# Mutations in a minibinder against Thermoplasma RNA 2',3'-cyclic phosphodiesterase

The target was RNA 2',3'-cyclic phosphodiesterase from Thermoplasma.

Target sequence: MRAFIAVQIRPSDYLSNVFREFSRIKGIKVVEHTNIHLTIKFLGEIDERKTEEICEGIKNLRAQEFDIETEGIGAFPSMSRPRVIYVDCRSDGLYQLLAEVGKFVTLEKDFVPHITIGRVKQKIIMPHIEFKSEKYHIDEVCLFSSDLRPSGPVYTKVCCNKLAPQASE

Starting binder sequence: MSGYKKPSKEELIDYIKDYAKLLNLEVDEKELSKKSKKELLKILRKLVEKVSKEHKGGSAYIEDALEVIEENEQ

Structure prediction before any mutation:
């Protein structure tokens, strides 16, 4: 199965409106609300044995809840020629989770945290959006399967770990 | 229903150019133009795998290219 390790993002009303603005642009395939996430590691095609190994790692990892902060709109390869449109993110706490995941999968060296908004399917002109930064609290990490259907990808949680609450301060 | 058209050969060549640039590789666009879509998809898959191994471009780039490849192989 095609799989990835990620944290789910439940968009605020503001972020939902940002996605909606992009969905009004002809030629952009925007990520469905239920599919919004920040990818920790893309695994590609994995078999059942590898799935069990990764799920054991996820269920046994020990990391604390953390926040991510959204920072702005970016695009690959560039804002003038977009293929993938995303929200840039920052998080100090994310790197503790990455360290725990790194115990059972190889991590990307130059990890850039982001939330994919959509994929460009025909030429567009990027809209101007004055982006408002927001914090998202993360309390769970999952292995997701991806099944590509005619209607778009369907993501299913395979296994999850509920992150530990931060110490009361 | 499918939500978008499959990429043209020209669009696949553009994908190859973009991913090759992440690896600081130059491509011969005229040689690519002689290849079939199936051959271009194989080339793109190899580039994406190398980008993933070298961790250039992050997961957004990898997911986008794999989706294009898989949609064209169905």
């Amino acid at each position: 199965m095609r799989a990835f390790i990620a944290v789910q993002i439940r968009p605020s009303d503001y972020l939902s409106n940002v996605f909606r603005e992009f969905s009004r642009i002809k030629g952009i395939k925007v990520v469905e609300h239920t599919n919004i996430h920040l990818t920790i590691k893309f695994l590609g095609e994995i078999d059942e044995r590898k799935t069990e190994e990764i799920c054991e790692g996820i269920k046994n990892l020990r990391a604390q809840e953390f926040d991510i902060e959204t920072e702005g709109i970016g695009a690959f390869p560039s804002m003038s020629r977009p293929r993938v449109i995303y929200v840039d993110c920052r998080s100090d706490g994310l790197y503790q989770l990455l360290a725990e995941v790194g115990k059972f999968v190889t991590l990307e060296k130059d990890f850039v945290p982001h939330i994919t908004i959509g994929r460009v399917k025909q030429k567009i002109i990027m809209p101007h959006i004055e982006f408002k930064s927001e914090k998202y609290h993360i309390d769970e990490v999952c292995l997701f399967s991806s099944d590509l259907r005619p209607s778009g990808p369907v993501y299913t949680k395979v296994c999850c770990n509920k992150l530990a609450p931060q110490a009361s301060e | 229903m499918s939500g978008y058209k499959k990429p043209s050969k020209e669009e696949l060549i553009d994908y190859i150019k973009d991913y090759a640039k992440l690896l600081n590789l130059e491509v011969d666009e005229k040689e690519l133009s002689k290849k079939s879509k199936k051959e271009l998809l194989k080339i793109l898959r190899k580039l994406v795998e190398k980008v993933s191994k070298e961790h250039k471009g992050g997961s957004a780039y990898i997911e986008d290219a794999l989706e294009v490849i898989e949609e064209n192989e169905q």

All structures and outcomes described here were computed, not measured.

## H55N/Y61F/I62V/E63V

With H55N/Y61F/I62V/E63V, binding was expected to decrease relative to the starting design. Originally, binder H55 lay against target E108, Y61 against target F76, and I62 and E63 against target F42, with E63 also hydrogen-bonding to target T39. Valines would offer less surface and no side-chain hydrogen bond, but the mutant could not be placed reliably on the target, leaving the cause uncertain.

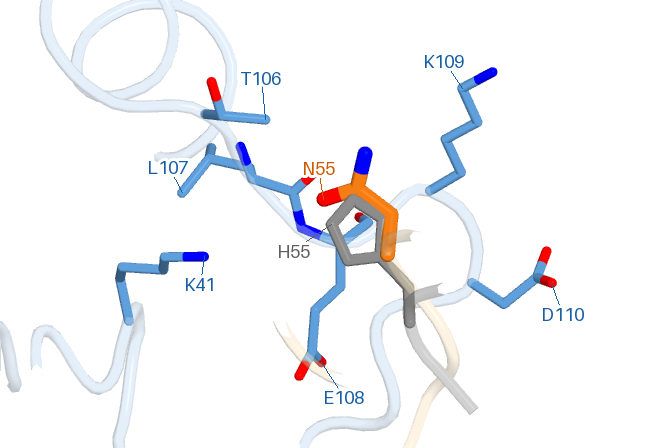
H55N, with the old side chain in gray, the new one in orange, and target residues including K41, T106 and E108 in blue. These views use one predicted model apiece and draw its polar contacts as dashes; only those that persist from model to model count as bonds in the text.

## K5Y/S52M

K5Y/S52M appeared to boost predicted binding greatly over the starting design. Neither original residue had a stable contact. In the binder's N-terminal loop, Y5 took over from Y4 against target K121, while Y4 moved to target P150. On helix 3, M52 reached target F42. Both new side chains plausibly buried more nonpolar surface, although their contributions were not separated. Both mutations were carried forward.

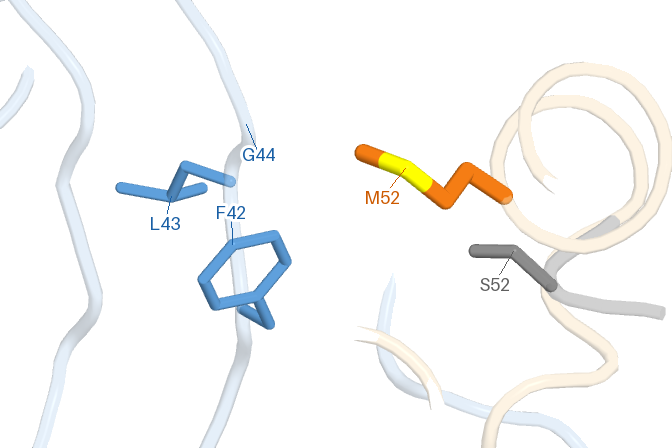
S52M beside target F42, L43 and G44.

## D18A/E63M

D18A/E63M likely made the binder looser, in prediction, than the best design so far. On helix 1, A18 touched target F76 and P77 but lacked the aspartate's salt bridges to target R81 and R83. On helix 4, M63 lay among target F4, F42 and Y155, giving up a salt bridge to target R119 and hydrogen bonds to target S146 and Y155. Nonpolar contact apparently did not repay the lost polar interactions.

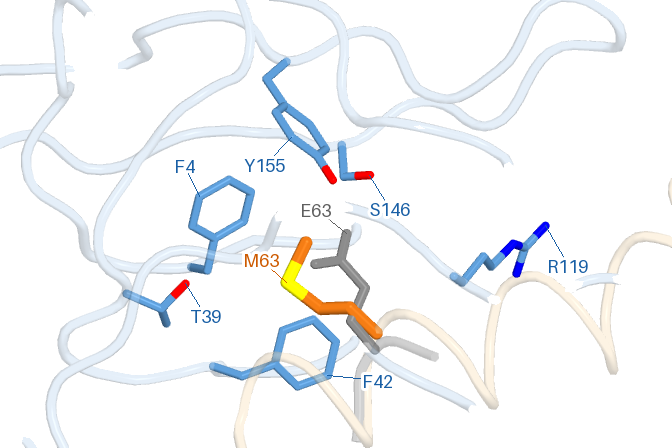
E63M among target F4, F42, R119, S146 and Y155.

## A60S/E67R

With A60S/E67R, binding was expected to stay level with the best design so far. On helix 4, S60 hydrogen-bonded to target H114 and added contact with target T116. Binder R67 reached target P153 and hydrogen-bonded to target Y155, but put a positive charge beside target R119 where there had been a salt bridge. Gains and losses may have cancelled, and the mutant was not retained.

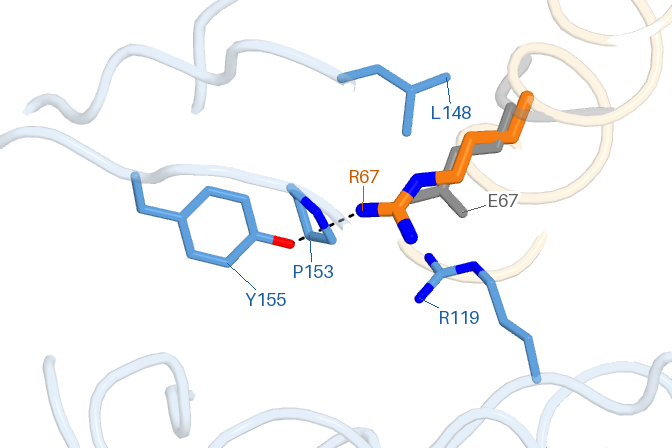
E67R near target R119, L148, P153 and Y155.

## D18F/G58D

D18F/G58D appeared to compromise predicted binding severely. Binder F18 lost the salt bridges to target R81 and R83 and found no lasting partner. In the loop before helix 4, G58 had shared a backbone hydrogen bond with target V112, whereas D58 only grazed target F76, V112 and H114. Losing the acid at 18, adding one to a closely fitted loop, or both could explain the result.

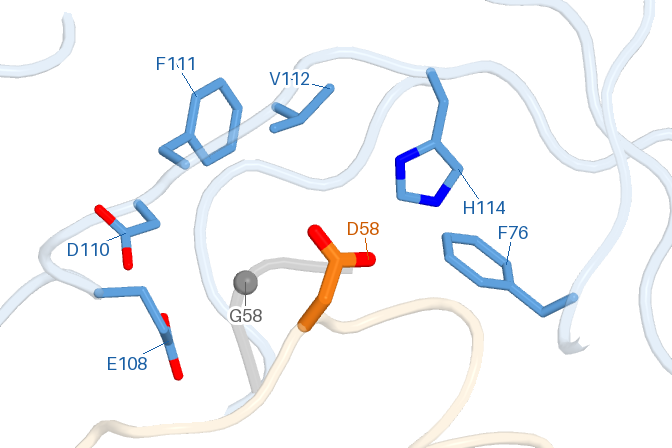
G58D with target F76, V112 and H114.

## Y5W/Y15W/K56R/L66Q

Y5W/Y15W/K56R/L66Q was predicted to give a looser binder than the best design so far. Binder W5, W15 and Q66 kept their respective target partners, K121, R83 and F42, so the larger rings found nothing new. Binder R56 lost the lysine's backbone hydrogen bond to target E108 and approached the similarly charged target K109, which may have unsettled the loop.

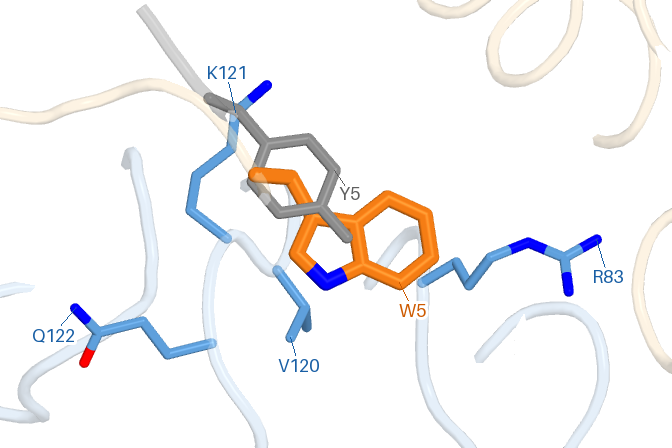
Y5W beside target R83, V120, K121 and Q122.

## D18E/M52R/E67R/E71L

Once D18E/M52R/E67R/E71L was introduced, binding was expected to decrease. Binder E18 paired with target R81 but no longer with R83. Binder R52 traded methionine's packing against target F42 for a bond to its backbone and a salt bridge to target E108, while approaching the positive target K41. The binder shifted, bringing R67 toward target H37 and T39, and L71 met target P153 in place of a salt bridge to target K29. No single cause could be isolated.

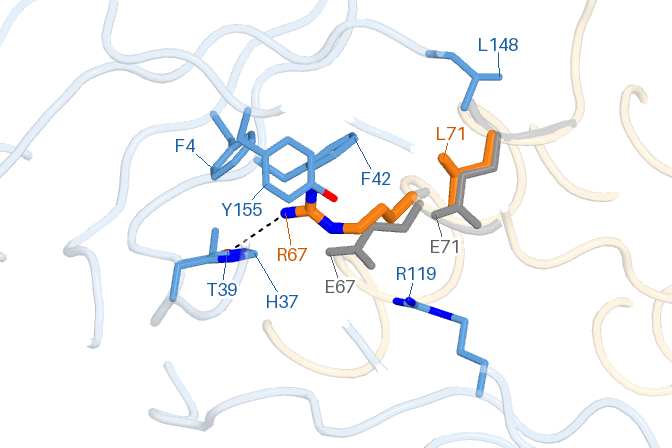
E67R and E71L, with the old binder superposed on the new pose, near target H37, T39, F42, R119 and Y155.

## Y4V/D14N/K56E/D64E

In the predictions, Y4V/D14N/K56E/D64E greatly compromised binding. No dependable arrangement of the complex emerged. Beforehand, binder Y4 had rested on target P150, D14 had skirted target R81 and R83, and the K56 backbone had bonded to target E108. Binder D64, on helix 4, had fitted against target V84 and paired with target R119. A longer acid might fit poorly there, but this remained conjecture.

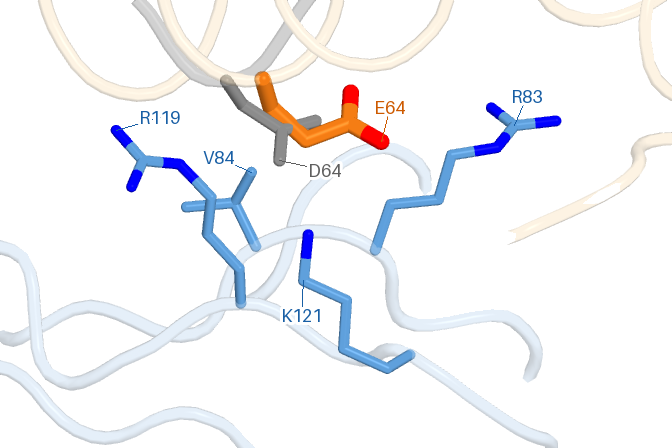
D64E with target R83, V84, R119 and K121.

## H55I/A60S

H55I/A60S likely made the modelled binder much looser than the best design so far. Binder H55 had hydrogen-bonded to target K41, leaned on target T106 and shared a backbone bond with target K109. I55 merely brushed target E108, and binder S60 scarcely reached target H114. Because A60S had been tolerated alongside E67R, suspicion fell on isoleucine, whose branched, nonpolar side chain cannot form hydrogen bonds.

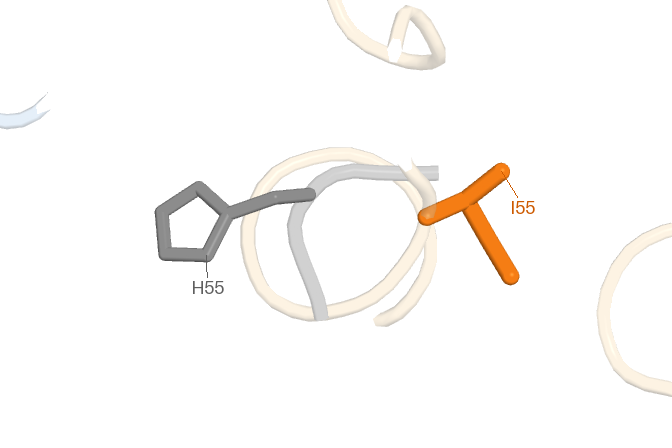
H55I, with the old binder superposed on the new pose and no target residue near enough to draw.

## S2L/Y4F/Y61F/E67Q

With S2L/Y4F/Y61F/E67Q, binding was expected to fall. Binder L2 remained peripheral, and F4 preserved the contact with target P150. On helix 4, F61 kept target F76 but lost V84 and Y86, while Q67 stayed against target R119 and L148 without the salt bridge. The weakening may therefore have arisen on this helix, although binder G3 also lost its backbone bond to target P150.

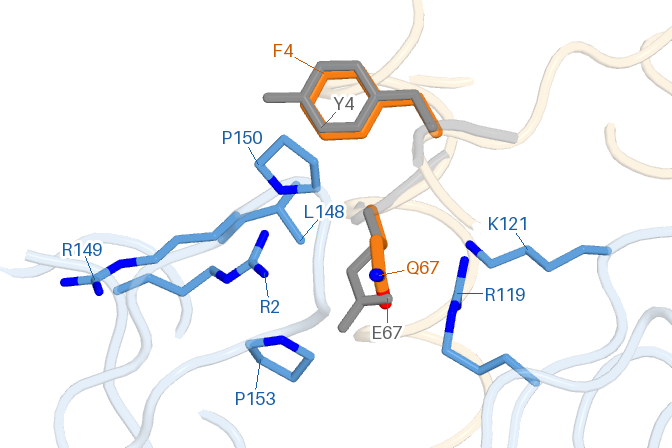
E67Q and Y4F with target R119, L148, R149 and P150.

## Y4F/K56M/D64Q/L66A

Y4F/K56M/D64Q/L66A appeared to weaken computed binding sharply. Binder F4 spread across target L148, R149 and P150, and M56 retained the backbone bond to target E108. However, neutral Q64 could not form the salt bridge to target R119, and the short A66 no longer reached target F42. These helix 4 losses offered the most plausible explanation.

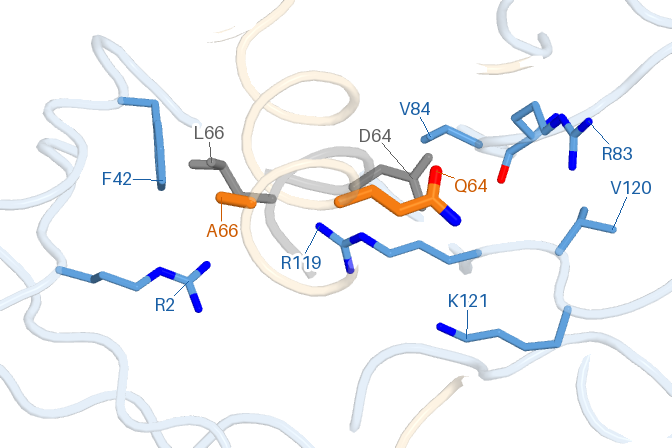
D64Q and L66A with target R2, F42, V84 and R119.

## H55E/K56T

H55E/K56T was predicted to make the binder far looser than the best design so far. Binder E55 made only glancing contact with target K41 and the 106–110 loop, without the histidine's hydrogen bonds. Binder T56 lost the backbone bond to target E108. An added acid near target E108 and D110 may have pushed the loops apart.

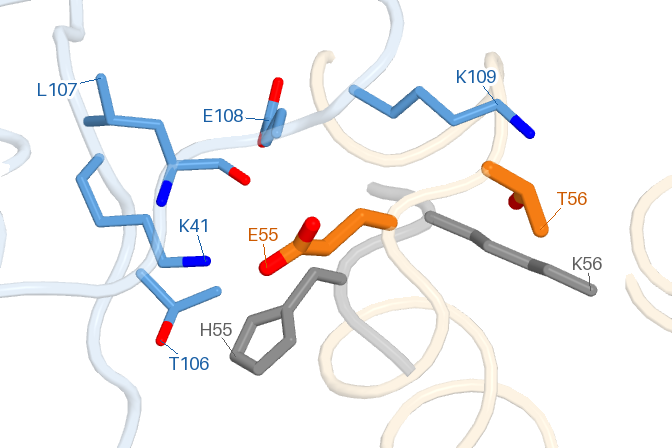
H55E and K56T beside target K41, T106, E108 and K109.

## K21E/G58A/A60S/E67R

Once K21E/G58A/A60S/E67R was introduced, binding was expected to increase over the best design so far. The binder shifted, and A58 settled against target F76 in place of glycine's backbone bond to target V112. Binder S60 engaged target H114 and T116, and R67 lay along target R119, L148 and P153 despite the like charge. Binder position 21 had no stable contact before or after.

Since A60S/E67R alone had been neutral, the gain seemed to require K21E, G58A or both, with alanine's methyl group against an aromatic ring the more direct explanation. All four mutations were carried forward.

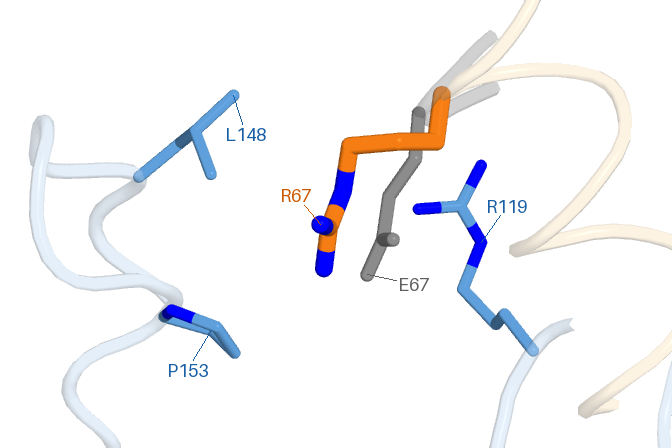
E67R alongside target R119, L148 and P153.

## H55N/L66D

H55N/L66D appeared to boost predicted binding further. Binder N55 preserved the hydrogen bond to target K41 and the contact with T106, which isoleucine and glutamate had not. Binder D66 stayed against target F42 and added a salt bridge to target R2, a plausible though unisolated source of the gain. Both mutations were kept. The earlier setback involving H55N may thus have reflected its accompanying mutations or the different background.

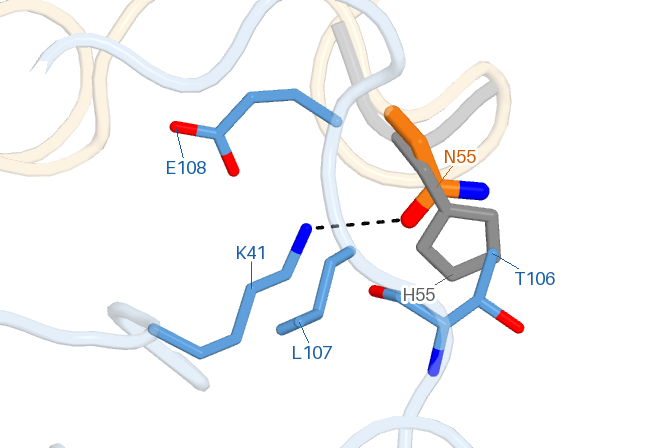
H55N beside target K41, T106, L107 and E108.

## K42E/K56M

K42E/K56M likely left the modelled binder neither tighter nor looser than the best design so far. In this background, neither binder position 42 on helix 3 nor loop position 56 held a stable target contact, before or after mutation, which was consistent with their tolerance. The mutations were not adopted.

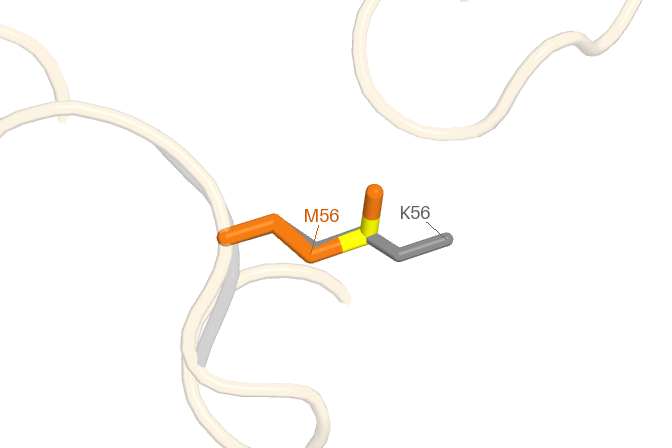
K56M, with no target residue near enough to draw.

## M1I/G3Y/S59W/S60T

With M1I/G3Y/S59W/S60T, binding was expected to drop steeply. Binder I1 lost methionine's contacts with target G27, K29 and K121, and Y3 lost a backbone bond to target K29. Binder S59 had nestled against target T39, K41 and F42, bonding to the F42 backbone, whereas W59 extended toward target L107, E108 and F111. Binder T60 still bonded to target H114. Added bulk may have disturbed a close fit, as binder A58 also left target F76.

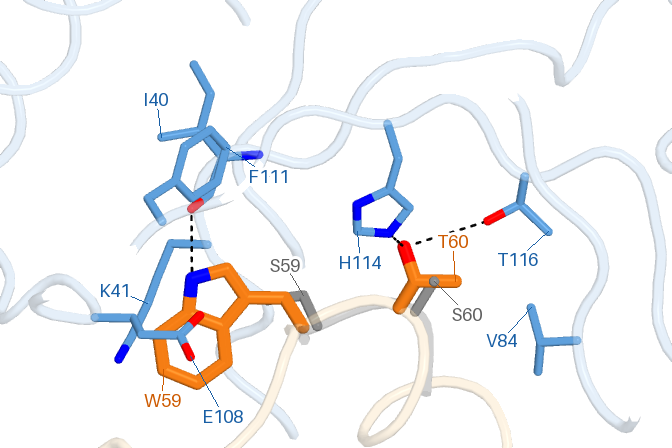
S59W and S60T among target K41, E108, F111, H114 and T116.

## The design carrying K5Y/K21E/S52M/H55N/G58A/A60S/L66D/E67R

The best design overall combined these eight mutations. Its interface was modelled with confidence, and it was predicted to bind far better than the starting design.

Final binder sequence: MSGYYKPSKEELIDYIKDYAELLNLEVDEKELSKKSKKELLKILRKLVEKVMKENKGASSYIEDADRVIEENEQ

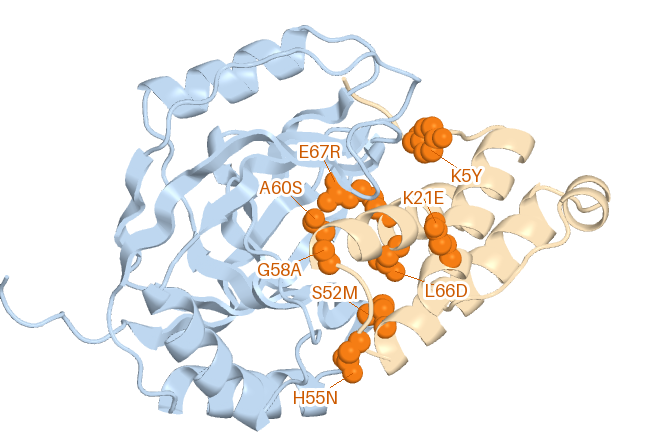
The final complex, with the target in pale blue, the binder in pale orange and side chains that differ from the start as orange spheres.

The predictions favored binder acids facing the target's basic residues: D18 and E21 at target R81, D18 also at target R83, E63 and D64 at target R119, D66 and E70 at target R2, and E71 at target K29. Binder position 67 was an exception, tolerating an arginine that lay along target L148 and P153.

They also favored aromatic or nonpolar packing, with binder Y5 on target K121, Y15 on target R83, M52 on target F42, and A58 and Y61 on target F76. Small polar side chains suited binder positions 59 and 60, near target F42 and H114, and histidine or asparagine suited position 55, opposite target K41.

Disfavored mutants included those that removed the acids at binder positions 18, 63 or 64, or introduced arginine at 52, isoleucine or glutamate at 55, aspartate at 58 or tryptophan at 59. Because every mutant combined several mutations, these preferences for individual positions remained inferences.